The target was cellular retinoic acid-binding protein 1 from Clupeocephala.

Target sequence: MTFNGTWKVDRNDNYDKFMEQMGVNIMKRKLAEHDNLKVTIEQTGDQFQIKESSTFRTKDIDFTLGVPFDYSLADGTEVSGTWEMEGDLLKGKFTRKDNSKVLTTTRALVGGELVQSYNYEGVDAKRIFKKQTRWAQRCPA

Starting minibinder sequence: QNPNELSPEHKRIKEEKLAVLYALLKKYPDDEEIQSMVNFMIELFYIADAKDFDIFIFLFYEMLEIIKAKQ

This is the structural model for those sequences.
Amino acid sequence: MTFNGTWKVDRNDNYDKFMEQMGVNIMKRKLAEHDNLKVTIEQTGDQFQIKESSTFRTKDIDFTLGVPFDYSLADGTEVSGTWEMEGDLLKGKFTRKDNSKVLTTTRALVGGELVQSYNYEGVDAKRIFKKQTRWAQRCPA
Amino acid sequence: QNPNELSPEHKRIKEEKLAVLYALLKKYPDDEEIQSMVNFMIELFYIADAKDFDIFIFLFYEMLEIIKAKQ
């Protein structure tokens, strides 16, 4: 199994409470509940290229496993951290620049679904993505 | 480029809702929470296209309910 492909969010678990704990504006949280987030992941060895597309923004993210990088979260929060592989689990640990508190996140393949988990200040959440079918790529124009 | 330009009716409704949003900024000048919500909605209406318009209208009325509940 591989992280590579295009993944569309199917369902969330406790994501509103996680965003609230992160200090995300209530209107941004409501938009996120209606937003069809899509992530395209392209992994080559230790290099990842990820494109995140949502109603509010599109963002391209490049990182190397184990190499710290800076990232702006969707609400504008600046973080710095790394992604590491722990077995088959892609694990991210990021420190917020505004308060030095830690956000952890993971990506795992479970039953053909991409499960992204989050923890911030004791609040756990998940976003579960389904892989986009290859039919869309086999029907050009 | 966005091929989903707003219809004339959507543009009229957008102008109407923006006027309400600016009036809310004036009505609650010291409420930081209301200011934050309303400014975000103004931003959304400025970038709105036909495919997102109904969602943004739904959020606009959700915002009004939140403001009403604070009173």

Every structure and every effect on binding described here came from computation rather than experiment.

The first mutant, with leucine in place of the binder's Ile55, was predicted to improve binding and became the incumbent. From helix 3, isoleucine had only grazed the target's His34, whereas leucine packed against it. Moving the branch point one carbon outward probably helped the side chain meet the ring.

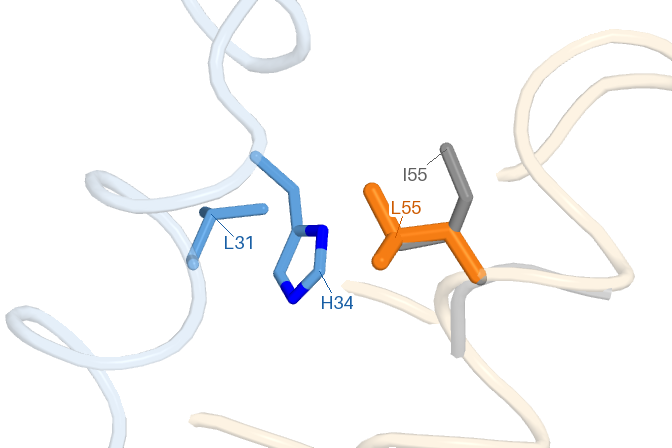
Leucine (orange) in place of Ile55 (gray), with the target's Leu31 and His34 in blue. These views use one predicted model apiece and draw its polar contacts as dashes; some don't hold up in repeat predictions, and the text doesn't count them.

Histidine in place of Phe40, on binder helix 2, was predicted to diminish binding sharply. The phenyl ring had lain against the target's Met27, Lys28 and Leu31, and the mutant could not be placed reliably. A smaller, polar ring presumably suited this largely aliphatic patch poorly.

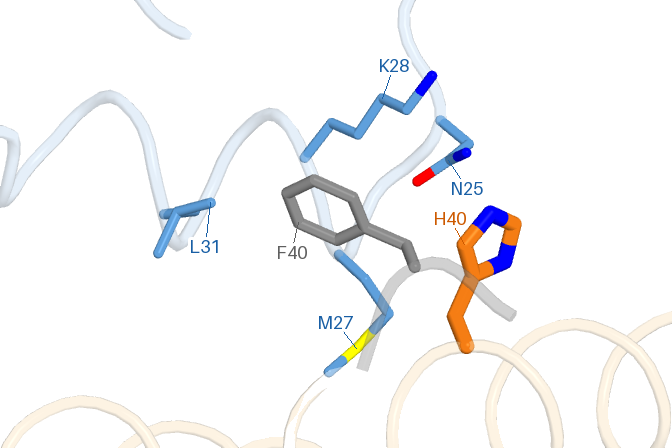
Histidine in place of Phe40, beside the target's Asn25, Met27, Lys28 and Leu31.

Alanine in place of the neighboring Met41 was computed to be strongly unfavorable. In the incumbent this methionine only brushed the target's Met27, yet without it no dependable binding mode emerged. So light a contact did not explain the loss, though Met41 may also have supported the binder's own packing.

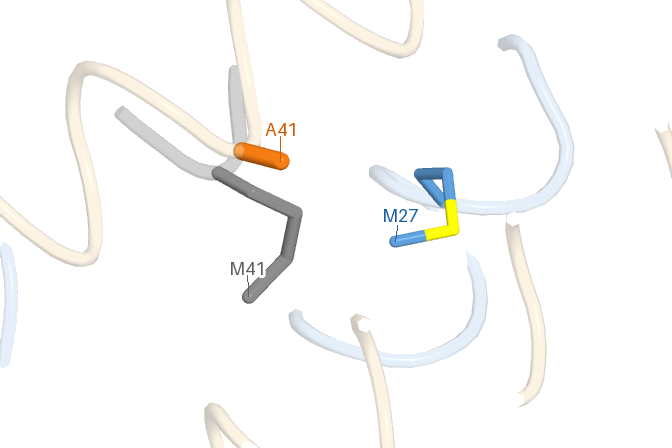
Alanine in place of Met41, with the target's Met27.

The next mutant combined glutamate in place of Met37, on helix 2, with aspartate in place of Glu62, on helix 3, and left predicted binding about the same. Glu37 kept methionine's contacts with the target's Ile26 and Met27, added hydrogen bonds to their backbone and reached Asn25. Asp62 preserved the salt bridge to the target's Lys30. The extra bonds brought the pair no net advantage, and neither edit was kept.

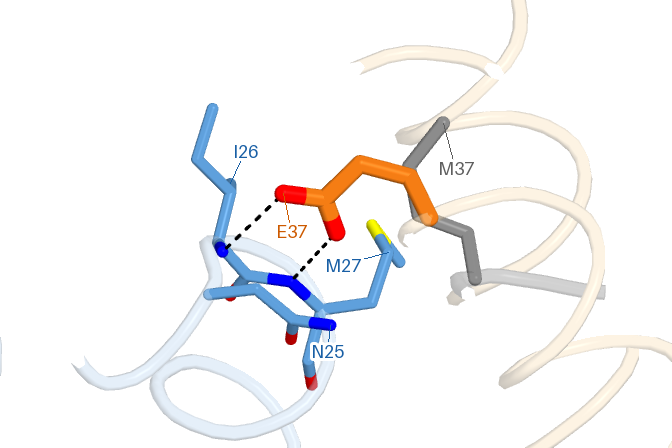
Glutamate in place of Met37, near the target's Asn25, Ile26 and Met27.

With leucine in place of the binder's Phe56, on helix 3, the design outperformed the incumbent in silico and replaced it. The ring had rested on the target's Thr55, while leucine found no lasting partner. However, the binder's Leu44 now packed against the target's own Phe56, suggesting that less bulk let this target loop settle against helix 2.

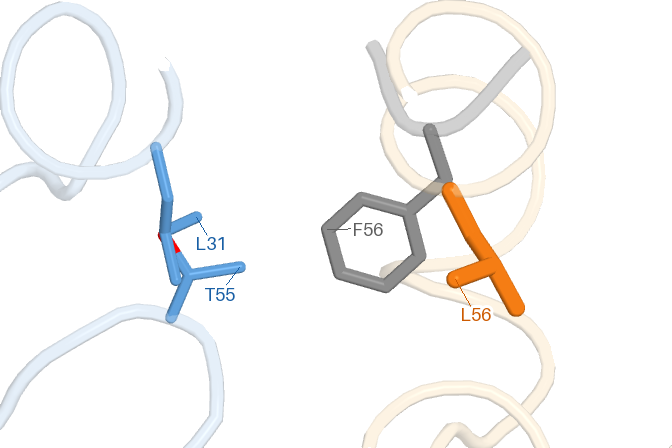
Leucine in place of the binder's Phe56, with the target's Leu31 and Thr55.

Methionine in place of Phe40 was predicted to impair binding severely. No convincing complex was found once the ring against the target's Met27, Lys28 and Leu31 was gone. Since methionine is also nonpolar, hydrophobicity alone seemed insufficient, and the flat, rigid shape of phenylalanine probably mattered.

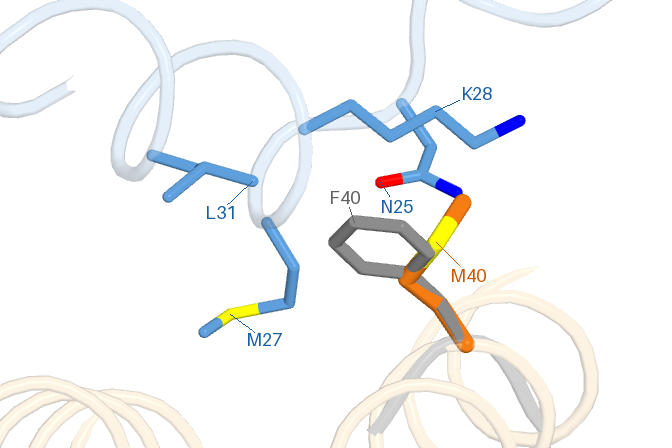
Methionine in place of Phe40, overlaid on the earlier pose with the target's Asn25, Met27, Lys28 and Leu31.

Isoleucine in place of Leu44, on helix 2, was computed to be roughly neutral. Both isomers packed against the target's Phe56, so this contact appeared to tolerate different branching at the same volume. Leucine stayed.

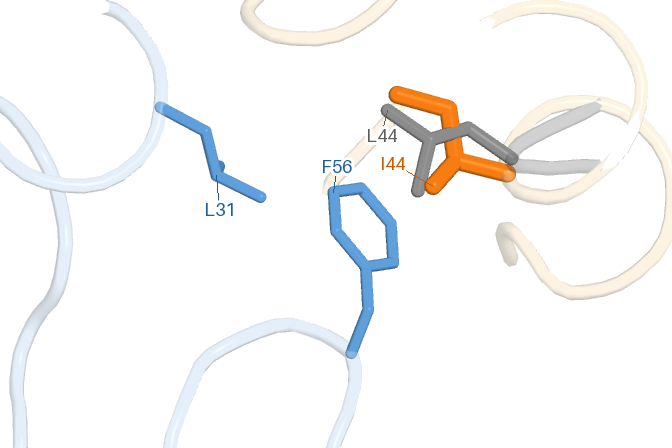
Isoleucine in place of Leu44, beside the target's Leu31 and Phe56.

A mutant with tryptophan in place of both Met41 and Leu44 underperformed badly in silico. The original residues had lightly touched the target's Met27 and packed against its Phe56, respectively, and the mutant had no well-defined position on the target. Two indoles may have overcrowded this face of helix 2, but neither could be blamed individually.

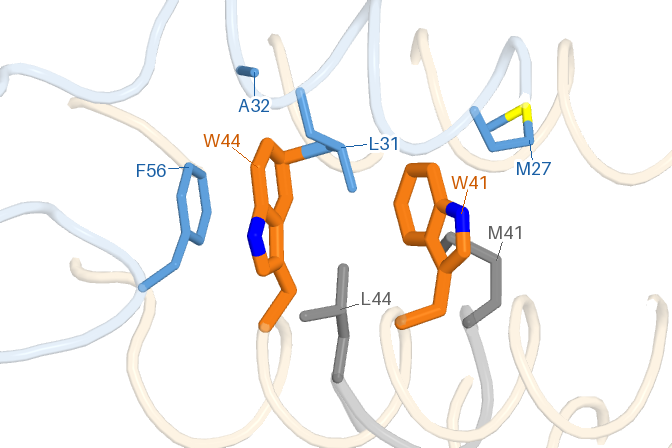
Tryptophans in place of Met41 and Leu44, with the target's Met27, Leu31, Ala32 and Phe56.

Tryptophan in place of Phe40 was predicted to diminish binding greatly. The indole still contacted the target's Met27, Lys28 and Leu31, and the binder's Leu55 gained a contact with that leucine, but the hydrogen bond from binder Ser36 to target Asn25 was lost. The larger ring may have shifted the binder's seating. Together with histidine and methionine, it pointed to a site closely fitted to phenylalanine.

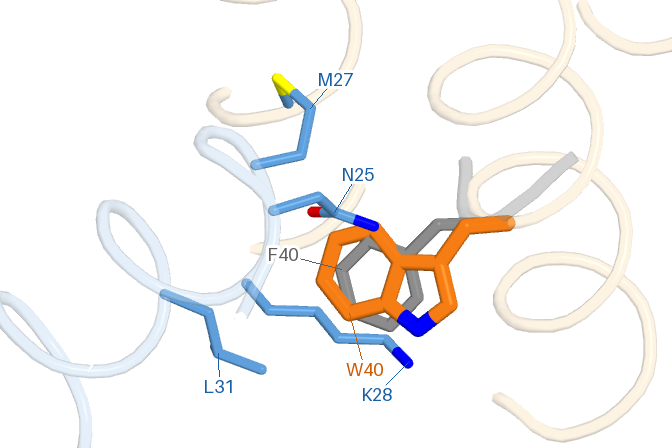
Tryptophan in place of Phe40, among the target's Asn25, Met27, Lys28 and Leu31.

On helix 3, serine in place of Leu59 together with leucine in place of Ile66 was computed to be highly unfavorable. Leu59 had nestled among the target's Met27, Lys30 and Leu31, and Ile66 against its Ile26 and Lys30. The mutant's placement was uncertain. A small polar residue in the middle of that nonpolar contact was a plausible cause, although the two edits were not separated.

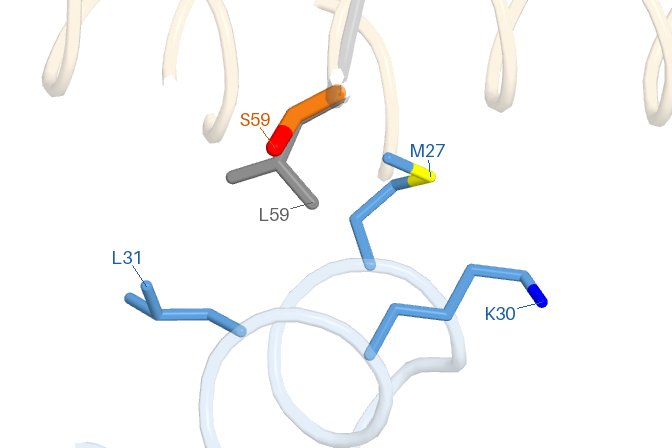
Serine in place of Leu59, overlaid on the earlier pose with the target's Met27, Lys30 and Leu31.

Serine in place of Asp52 and alanine in place of Leu56, both early in helix 3, were together predicted to boost binding, and this mutant became the incumbent. Asp52 had contacted the target's Thr55 and Phe56, while serine kept only Phe56. Ala56 just grazed that ring, where leucine had made no steady contact. Meanwhile the binder's Leu55 gained packing against the target's Leu31 and Phe56. The smaller side chains may have let it move in, though losing a charge could also have contributed.

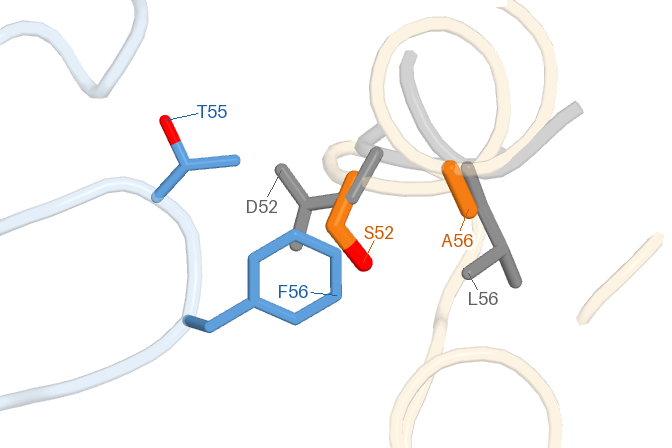
Serine in place of Asp52 and alanine in place of Leu56, with the target's Thr55 and Phe56.

Isoleucine in place of Met37, paired with leucine in place of Phe58, performed about as well as the incumbent in silico. Ile37 held on to the target's Met27 and traded Ile26 for Asn25, while Leu58, on helix 3, met the target's His34 as phenylalanine had. The binder's Met41 lost its packing against Met27. Both edited sites seemed to accept other nonpolar shapes, but the pair was not carried forward.

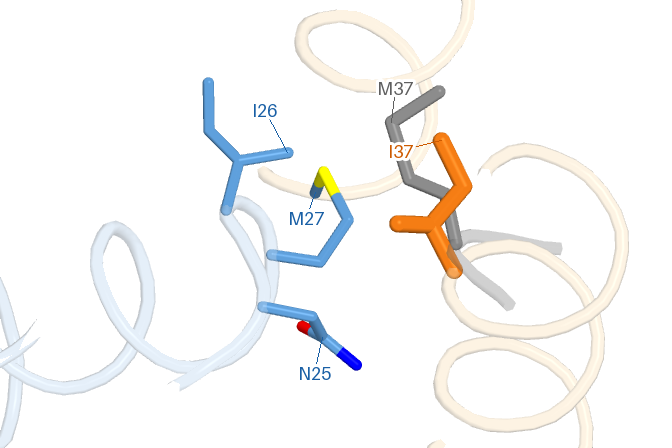
Isoleucine in place of Met37, near the target's Asn25, Ile26 and Met27.

Phenylalanine in place of Leu44 was predicted to impair binding markedly. It retained the contact with the target's Phe56 and added Leu31, but the binder's Ser52 and Leu55 both lost their hold on Phe56. Given that isoleucine had been tolerated, the extra bulk probably wedged the target loop away from helix 3.

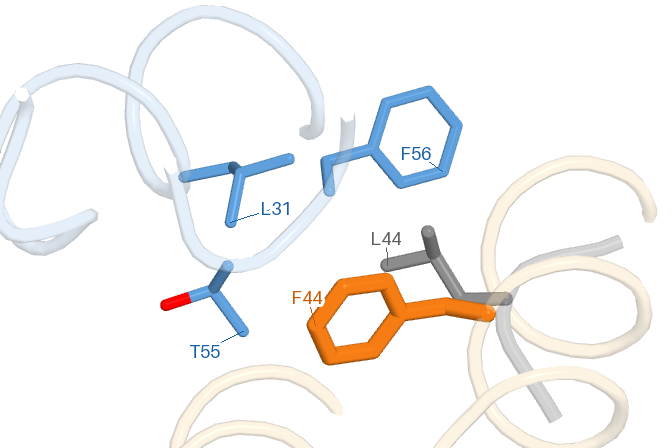
Phenylalanine in place of Leu44, with the target's Leu31, Thr55 and Phe56.

Aspartate in place of Ser36, on helix 2, made little difference to predicted binding and was not kept. Serine's hydrogen bond to the target's Asn25 gave way to a glancing contact. That bond therefore looked dispensable, and its loss alone was unlikely to account for the result with Trp40.

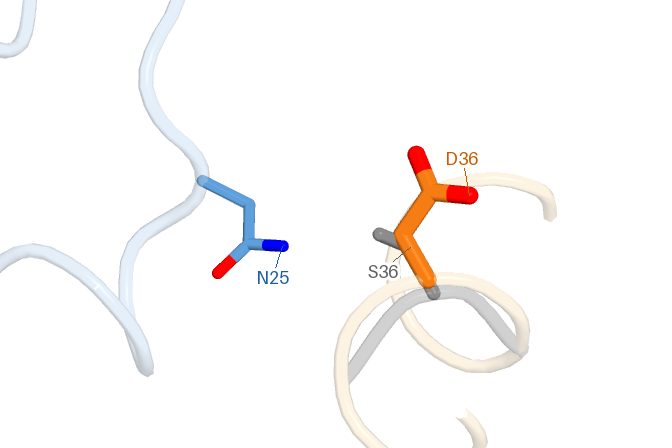
Aspartate in place of Ser36, beside the target's Asn25.

The mutant with arginine in place of Met63, on helix 3, underperformed by a wide margin in silico. Methionine had packed against the target's Met27, and with arginine no trustworthy arrangement was obtained. A charged group was probably hard to accommodate among the nonpolar side chains surrounding that target residue.

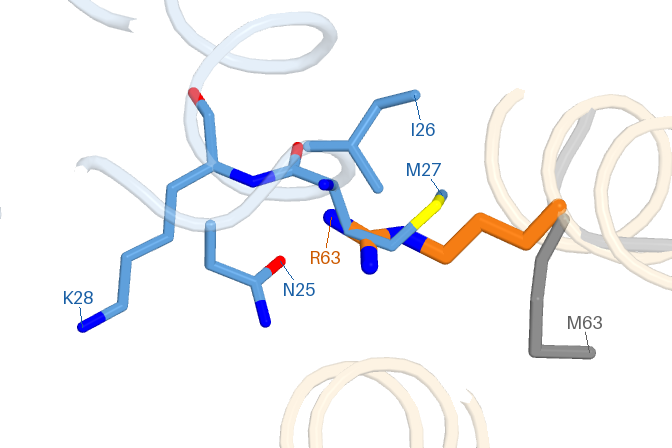
Arginine in place of Met63, overlaid on the earlier pose with the target's Asn25, Ile26, Met27 and Lys28.

Lysine in place of Ala48, combined with alanine in place of Leu59, was computed to be very unfavorable. Ala48, in a binder loop, had only skimmed the target's Phe56, whereas Leu59 had engaged its Met27, Lys30 and Leu31. The mutant could not be positioned with confidence. Both mutants that shortened Leu59 fared poorly, which cast suspicion on that position, though each carried a second edit.

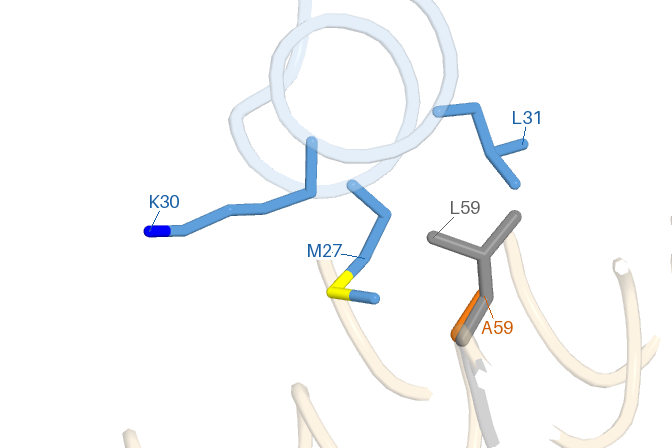
Alanine in place of Leu59, with the target's Met27, Lys30 and Leu31.

The best design overall carried serine in place of Asp52, leucine in place of Ile55 and alanine in place of Phe56. It far outperformed the starting design in silico, and its interface was modelled with confidence.

Final sequence: QNPNELSPEHKRIKEEKLAVLYALLKKYPDDEEIQSMVNFMIELFYIADAKSFDLAIFLFYEMLEIIKAKQ

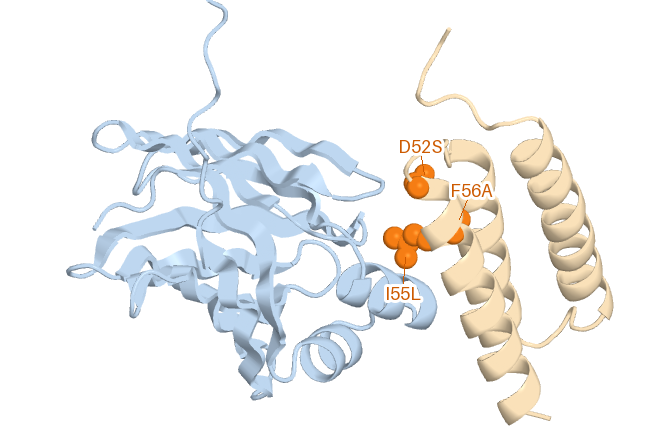
The final complex, with the target in pale blue, the binder in pale orange and side chains that differ from the start as orange spheres.

The predictions favored a binder that covered the target's helical Met27 and Leu31 with closely fitting nonpolar side chains. On the binder, that meant phenylalanine at 40, methionines at 41 and 63, and probably leucine at 59. Toward the target's Thr55 and Phe56 loop, they favored leucine or isoleucine at binder position 44, leucine at 55, and small residues at 52 and 56. The rim appeared more forgiving: binder positions 36, 37, 58 and 62 accepted the substitutions tried, with either acidic residue at 62 pairing with the target's Lys30. The changes to avoid, by these predictions, were polar, charged or shortened side chains in the central patch, tryptophan at 40, and aromatic bulk at 44.